Researcher: The target is a Corynebacterium protein-tyrosine-phosphatase: MTVDLYQARIPFQRDGVRFDHTMITHIQAGLHLGGCRAAGLLPIPAHIDHIVRLTAADFYDTQSAPQLLSNTVLDVLDTTTQDLKALWPVAEHIATTIPESENVLIHCQMGINRSAALMTRVLMLRNDCTADEAIALLRDRRSPFVLFNEHFVEQLRAL

The starting design is a 75-residue minibinder: MKLRILVIFRRGNKAFALARDDDGKVKIYAFNYDESSRLRLDKAEPIPFSEVAGYLSESEVRLIEILMEYFEKRP

Backbone model:
Amino acid sequence: MTVDLYQARIPFQRDGVRFDHTMITHIQAGLHLGGCRAAGLLPIPAHIDHIVRLTAADFYDTQSAPQLLSNTVLDVLDTTTQDLKALWPVAEHIATTIPESENVLIHCQMGINRSAALMTRVLMLRNDCTADEAIALLRDRRSPFVLFNEHFVEQLRAL
Amino acid sequence: MKLRILVIFRRGNKAFALARDDDGKVKIYAFNYDESSRLRLDKAEPIPFSEVAGYLSESEVRLIEILMEYFEKRP
Repeated sequence: MTVDLYQARIPFQRDGVRFDHTMITHIQAGLHLGGCRAAGLLPIPAHIDHIVRLTAADFYDTQSAPQLLSNTVLDVLDTTTQDLKALWPVAEHIATTIPESENVLIHCQMGINRSAALMTRVLMLRNDCTADEAIALLRDRRSPFVLFNEHFVEQLRAL
Repeated sequence: MKLRILVIFRRGNKAFALARDDDGKVKIYAFNYDESSRLRLDKAEPIPFSEVAGYLSESEVRLIEILMEYFEKRP
């Protein structure tokens, strides 16, 4: 039995706000933004060619995904002091080197702050748009709560 | 020896990775996939950075270089 991660939802509540979004959202050609569920390793969808994990813990089974062309791990914290400088070279690589015909999954735990920050920079580069325009797109496609971490928004706006 | 993969790029039945070993050292490794398309982690061979350019794109080599510096500064 295969779970469709684009339909499966992540029930989560933080600071009195309920988040109810799919585990993975297709953002635009070649770009997928995701979270993960609380337990166990998720299978990587067969169409994903590249995965970027922004958490210390494993949430996707990269060893059982022979289609993967790359896997990048950056342990990033969702805090008001976390520096995002290491993400920008990864965003440049995705935006300029990986063709739109290859599918990239960028994920963290919820797919709302950390992975959304990296995705925002990728969108800024691919679409030649501002941080605010890319954030608005993500909020429309995934959740109005995307990038509620204002410290991350400030760092994106400074690019 | 246990390797913690930080970045890995697949090229056919081979893969090239930036990884951290049990001593916390960050190096570049070459791997082969077995017949079941799983990495042979027990057969990993460290390779010099100069050899990587022959296998990966310029952008992939640059990313490894940048991330190597980043991870060498983190305990």

How does it sit?

Modeller: Its first strand pairs with a target strand, with backbone hydrogen bonds from Leu6, Ile8 and Arg10 to the target's Val73, Asn71 and adjoining Leu69. Its second helix lies along the target helix bearing Ala86 to Thr97, and a loop meets target Ser64 and Pro66. All structures and binding effects here are computed, not measured.

Researcher: Take tyrosine in place of the binder's Ile8, which rests against target Asn71, and glutamine in place of Arg20, which has no stable contact. Does that raise binding?

Modeller: It does, in the prediction, and this mutant becomes the reference, the design to build on and compare against. Tyr8 keeps the backbone bond and also reaches target Ser70, while binder Tyr70 gains a bond to target Asp75's backbone. The broader ring may help, though neither mutation is isolated.

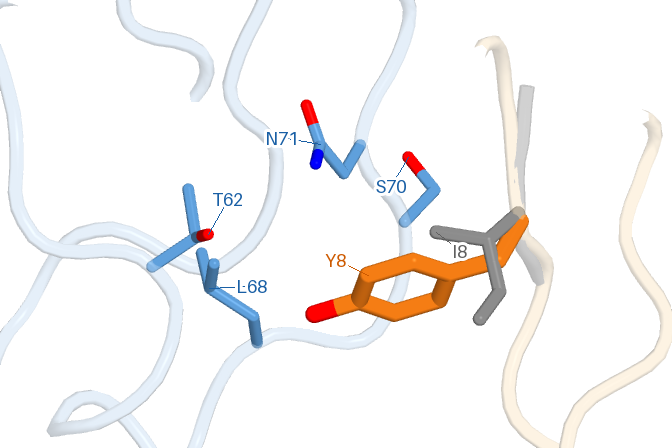
Tyrosine in place of Ile8 near target Ser70 and Asn71, with the old side chain gray, the new orange and target residues blue. Here and below, any dashes link polar atoms that lie close in one sampled model; the description keeps to bonds found in a majority of the models.

Researcher: Consider lysine in place of Arg10, which bonds to the target backbone at Pro66 and Leu69, and aspartate in place of Glu60, which grazes target His93. Is binding raised, lowered or preserved?

Modeller: Predicted binding drops sharply, and no reliable pose emerges. Lysine keeps the charge but may not reproduce arginine's hydrogen bonding.

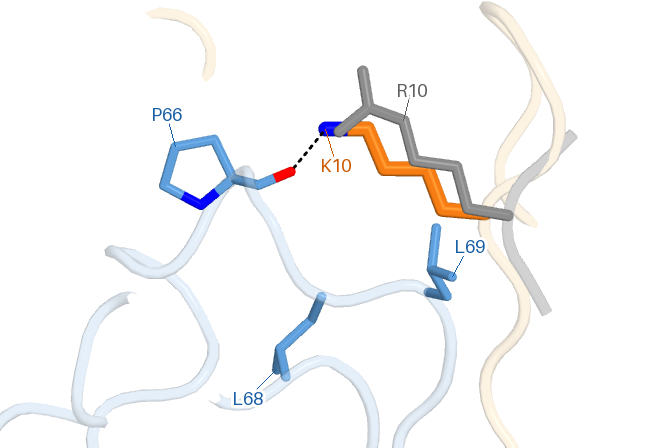
Lysine in place of Arg10, near target Pro66, Leu68 and Leu69.

Researcher: Gain, loss or no change from leucine in place of Arg38, which skims target Gln63 and Ser64, and glycine in place of Leu63, which lies against target Val90 and His93?

Modeller: A large predicted loss, with the binder's placement uncertain. Glycine removes a hydrophobic side chain and tends to loosen helices, making it the likelier cause.

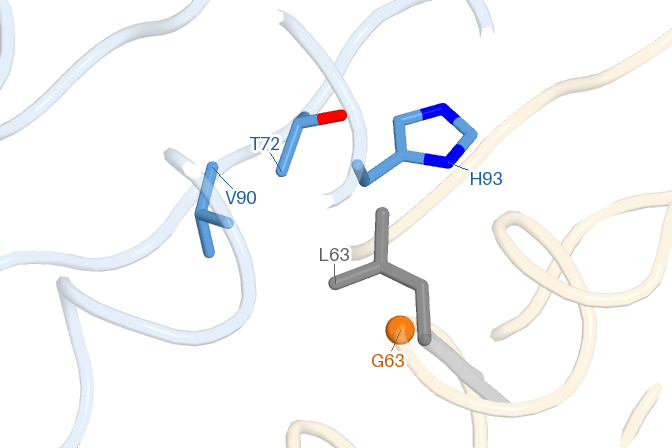
Glycine in place of Leu63, overlaid on the earlier pose near target Val90 and His93.

Researcher: Say whether binding rises with isoleucine in place of Phe9, which contacts target Ser70, and proline in place of Glu60, at the edge of target His93.

Modeller: It doesn't; modelled binding falls steeply, without a convincing pose. Proline may disturb the helix, and the lost ring may matter too.

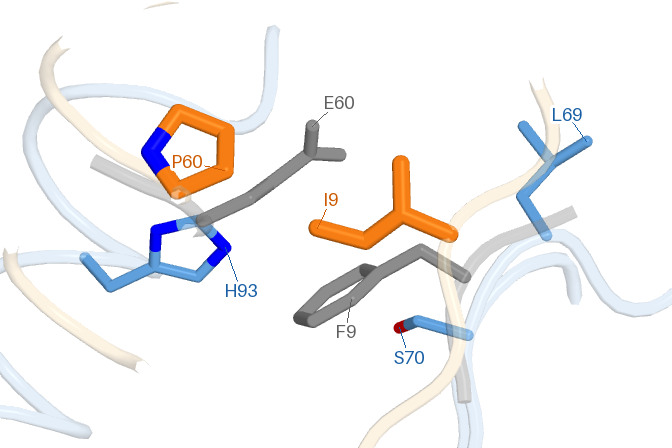
Isoleucine in place of Phe9 and proline in place of Glu60, near target Ser70 and His93.

Researcher: Consider isoleucine back in place of Tyr8, which covers target Ser70 and Asn71, and glutamate in place of Asp23, which has no lasting contact. What happens?

Modeller: Predicted binding is much weaker, with no dependable pose. Losing tyrosine's packing may contribute, but the starting design docks with Ile8, so that is an incomplete explanation.

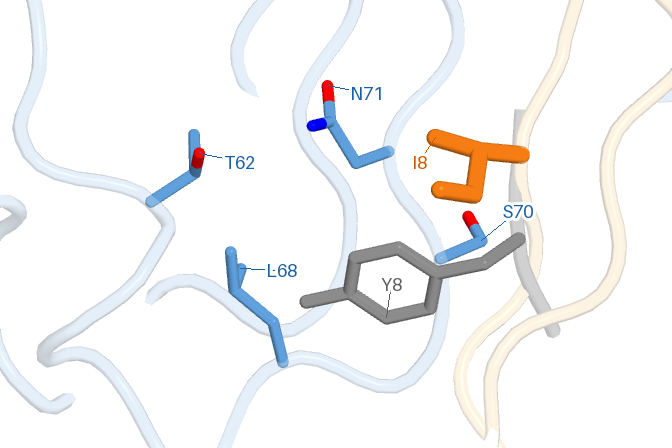
Isoleucine in place of Tyr8, near target Ser70 and Asn71.

Researcher: Gain, loss or no change from phenylalanine in place of Arg4, near the like charge of target Arg53, and leucine in place of Phe71, which leans on target Leu74?

Modeller: A large computed loss. Neither new residue holds a contact, and binder Tyr70 and Arg74 lose their bonds to target Asp75. That apparently outweighs any relief of repulsion and the contacts gained elsewhere.

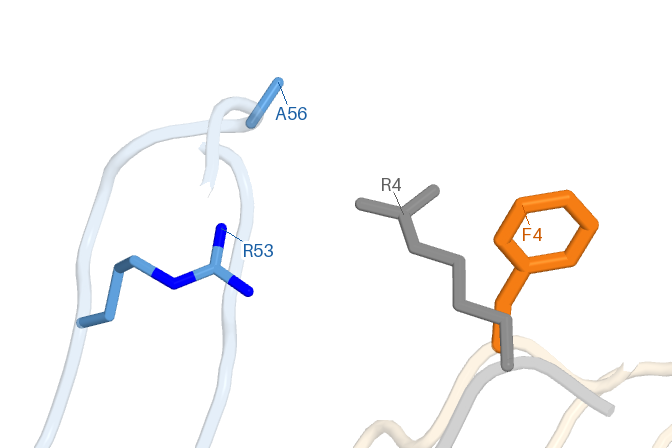
Phenylalanine in place of Arg4, near target Arg53 and Ala56.

Researcher: Pair leucine in place of Phe71 with tyrosine in place of Arg74, the salt-bridge partner of target Asp75. Does binding rise?

Modeller: It doesn't; it is predicted to fall. Both positions let go of the target, and Tyr70 again loses its hydrogen bond. This end of the binder probably helps hold target Leu74 and Asp75.

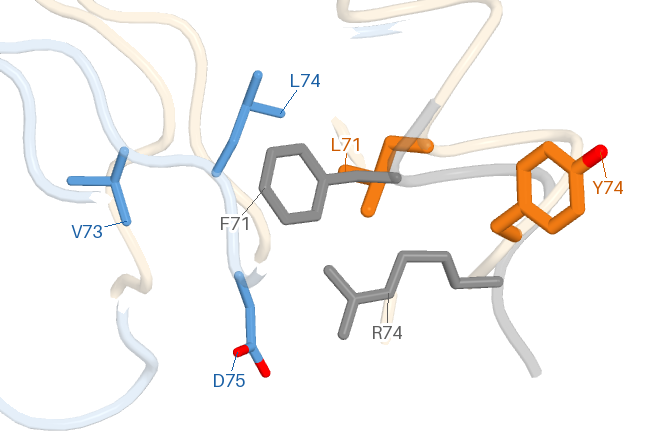
Leucine in place of Phe71 and tyrosine in place of Arg74, near target Leu74 and Asp75.

Researcher: Consider valine in place of Ser37, which sits against target Pro66, and threonine in place of Ser59, which hydrogen-bonds to target His93 and Thr97. Stronger, weaker or the same?

Modeller: Far weaker in the prediction, with no trustworthy pose. Both side chains branch near the backbone, which could restrict the loop or crowd the helix contact.

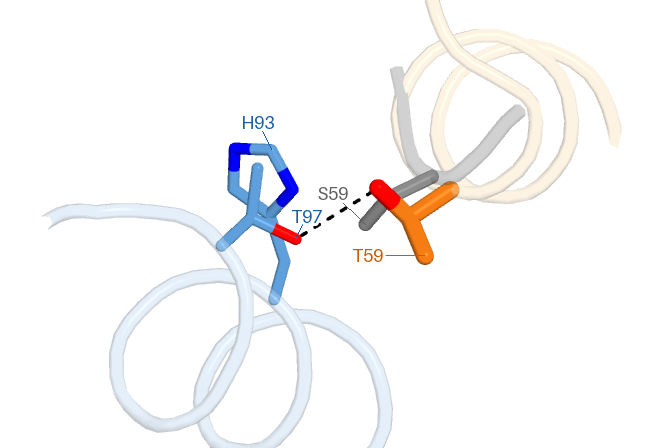
Threonine in place of Ser59, near target His93 and Thr97.

Researcher: Gain, loss or no change from tyrosine in place of Arg10, which holds target Pro66 and Leu69, and lysine in place of Arg74, which pairs with target Asp75?

Modeller: A heavy predicted loss, and the pose is unresolved. Lysine could still form a salt bridge, so suspicion falls more on losing Arg10.

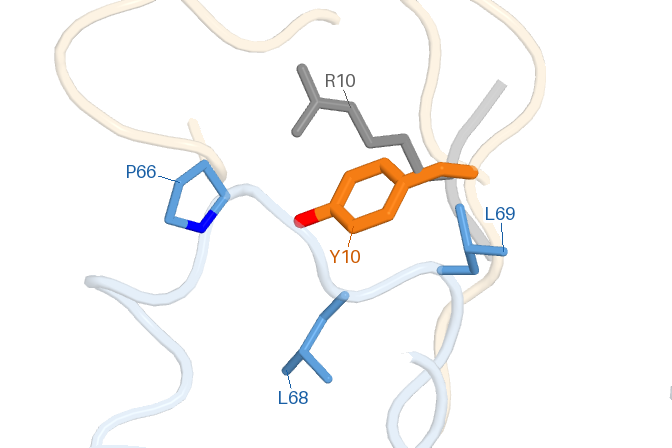
Tyrosine in place of Arg10, near target Pro66, Leu68 and Leu69.

Researcher: Say whether binding rises with tyrosine in place of Phe16, which lacks a stable contact, and glycine in place of Ser37, beside target Pro66.

Modeller: It does, by a wide predicted margin, and this becomes the reference. Tyr16 stays unengaged and Gly37 only brushes the target, but binder Leu39 gains a backbone bond to target Gln63. Tyr8 bonds to target Thr62's backbone, and Arg10 settles against target Pro66. Glycine's flexibility may let the loops fit together, though Tyr16 could contribute.

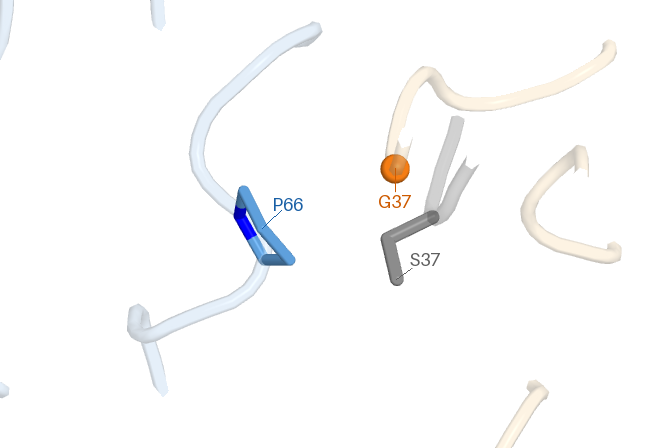
Glycine in place of Ser37, near target Pro66.

Researcher: Consider phenylalanine in place of Tyr8, now touching target Thr62, Leu68, Ser70 and Asn71, and leucine in place of Phe9, on target Ser70. Which way does binding go?

Modeller: Far down, as modelled. Phe8 keeps the packing but lacks the hydroxyl for target Thr62, and Leu9 hardly reaches the target. Either loss could be responsible.

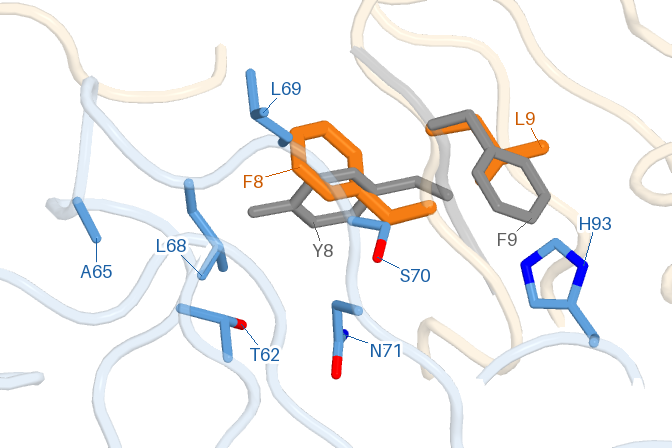
Phenylalanine in place of Tyr8 and leucine in place of Phe9, near target Thr62, Ser70 and Asn71.

Researcher: Gain, loss or no change from phenylalanine in place of Leu6, backbone-paired with target Val73, and isoleucine in place of that same Tyr8?

Modeller: A large predicted loss. Strand pairing survives, but Ile8 gives up target Thr62, Leu68 and Ser70, and binder Leu67 and Tyr70 come off target Leu74. The strand mutations may unsettle the helix's packing.

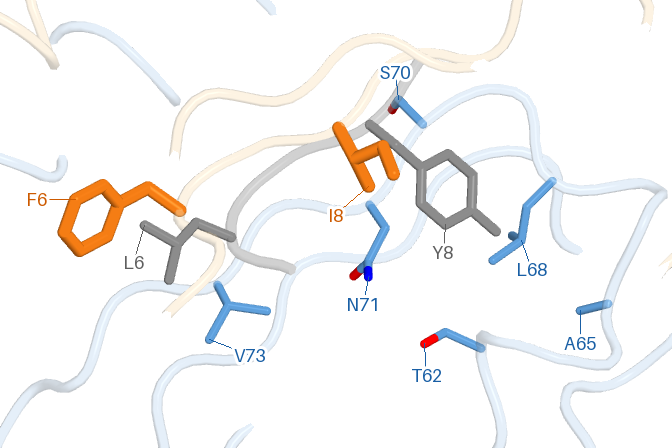
Isoleucine in place of Tyr8 and phenylalanine in place of Leu6, near target Asn71 and Val73.

Researcher: Does binding rise with leucine in place of both Tyr8 and Phe9, the rings that meet target Ser70?

Modeller: It doesn't; computed binding is much lower. Leu8 retains only its backbone bond, Leu9 makes scant contact, and Leu39 loses its bond to target Gln63. Both mutants carrying Leu9 fare badly, suggesting that leucine replaces that ring poorly.

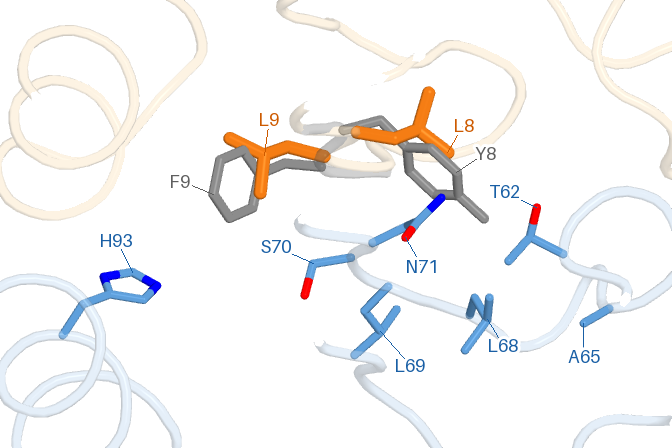
Leucine in place of Tyr8 and Phe9, near target Leu68, Ser70 and Asn71.

Researcher: Consider methionine in place of Ile5, which grazes target Asn71 and Val73, and aspartate in place of Tyr8, which reaches from target Asn71 to Thr62. Is binding raised, lowered or preserved?

Modeller: Roughly preserved in the prediction, so the reference stays. Met5 only skims target Val73. Asp8 loses the ring's wider contacts but adds a hydrogen bond to target Asn71, while Arg10 switches a bond from target Pro66 to Thr62. Polar contacts may compensate for lost bulk.

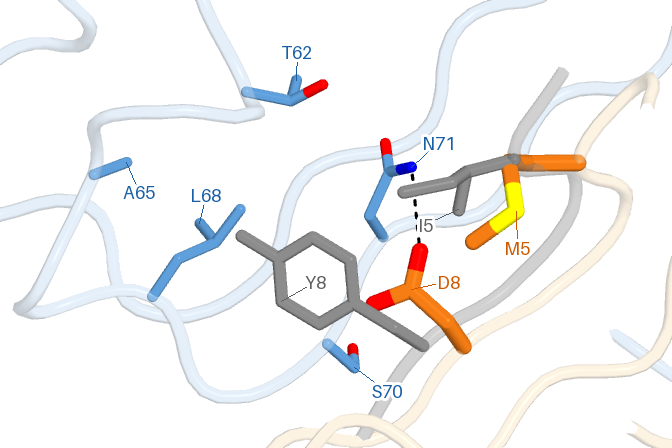
Aspartate in place of Tyr8 and methionine in place of Ile5, with target Thr62 and Asn71.

Researcher: Gain, loss or no change from histidine in place of that Tyr8 and isoleucine in place of Arg38, which now forms a salt bridge with target Asp61 and bonds to target Ser64?

Modeller: A predicted gain, and both mutations enter the reference. His8 keeps the backbone bond and packing at target Asn71. Ile38 gives up arginine's bonds, but binder Leu39 and Leu41 now press against target Gln63. That loop packing may explain the gain, though the mutations' shares are unknown.

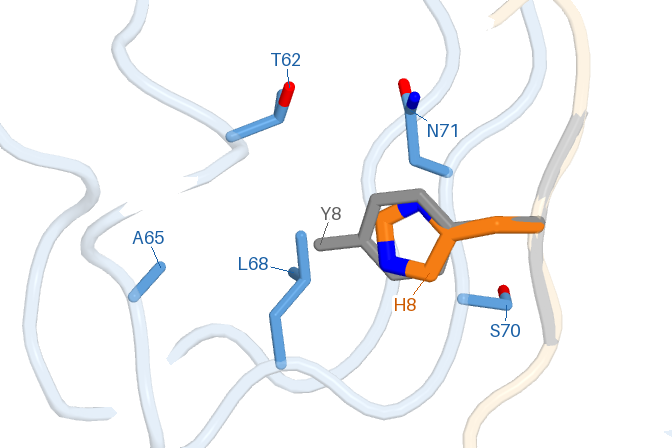
Histidine in place of Tyr8, near target Thr62, Ser70 and Asn71.

Researcher: Say whether binding rises with tyrosine in place of Leu6, paired with target Val73, and histidine in place of Phe9, against target Ser70.

Modeller: It doesn't; it is predicted to drop greatly, with no credible pose. Changing the pairing strand at two sites may disturb it, but there are no contacts to show how.

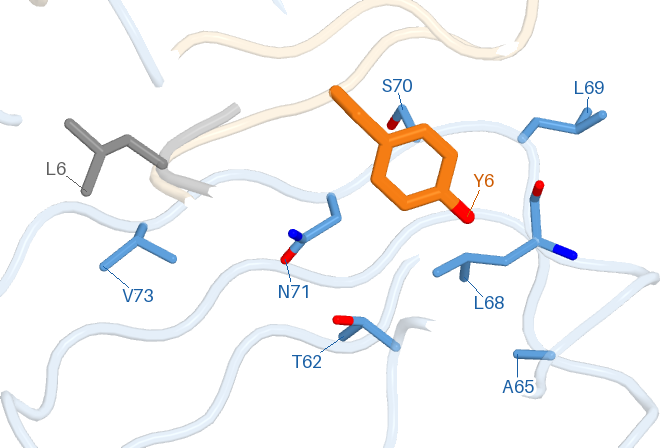
Tyrosine in place of Leu6, overlaid on the earlier pose with target Asn71 and Val73.

Researcher: Consider histidine in place of Phe9 again, now with leucine in place of Ile66, which rests on target Pro89. What happens to binding?

Modeller: It is predicted to stay about level, and the reference stands. His9 still meets target Ser70 and Leu66 target Pro89, so another flat ring and a similar hydrophobic residue seem adequate.

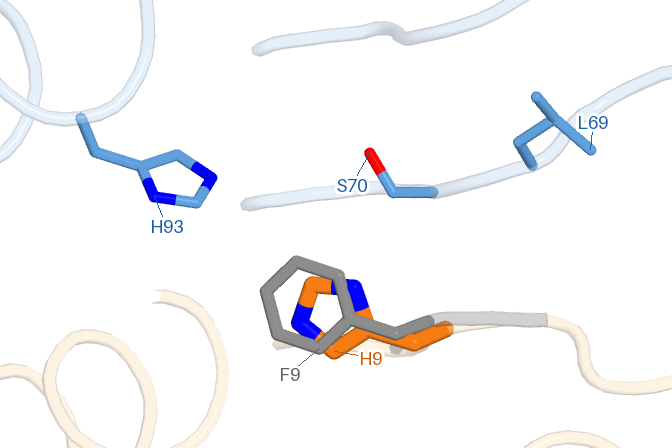
Histidine in place of Phe9, near target Leu69, Ser70 and His93.

Researcher: Gain, loss or no change from tyrosine in place of Leu6, opposite target Val73, with asparagine in place of Ser57, which brushes target Thr97?

Modeller: Essentially no predicted change, so neither is kept. Tyr6 retains the backbone bond and adds packing against target Val73, while Asn57 remains peripheral. Tyr6 and His9 are each tolerated apart, which suggests their earlier loss comes from combining them.

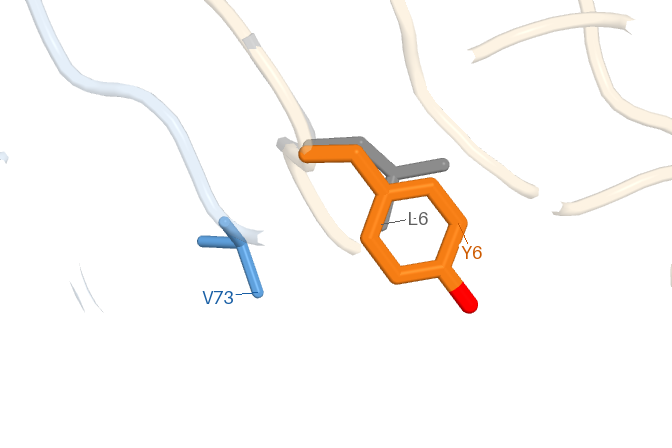
Tyrosine in place of Leu6, near target Val73.

Researcher: Which design is best overall?

Modeller: The one carrying His8, Tyr16, Gln20, Gly37 and Ile38. Its interface is confidently modelled, and its predicted binding is far better than the starting design's. Its sequence is: MKLRILVHFRRGNKAYALAQDDDGKVKIYAFNYDESGILRLDKAEPIPFSEVAGYLSESEVRLIEILMEYFEKRP

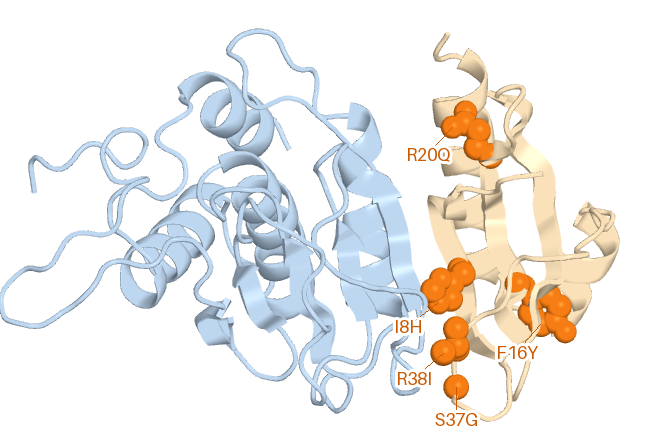
The final complex, with the target pale blue, the binder pale orange and side chains that differ from the start as orange spheres.

Researcher: What does this target want from a binder?

Modeller: The predictions favor backbone pairing through binder positions 6, 8 and 10, with arginine at 10, a flat ring at 9 and a side chain capable of hydrogen bonding at 8, such as histidine, tyrosine or aspartate. In the loop they favor Gly37 and Ile38, with Leu39 and Leu41 against target Gln63.

Along the helix they favor a small polar Ser59 for target His93 and Thr97, hydrophobic residues at 63, 66 and 67, and aromatics at 70 and 71. Arg62 and Arg74 supply positive charges for target Glu92 and Asp75.

They argue against proline or glycine in that helix, leucine at 9 or 71, replacing Arg10, and combining Tyr6 with His9. Since the mutations all come in pairs, each single-position preference remains an inference.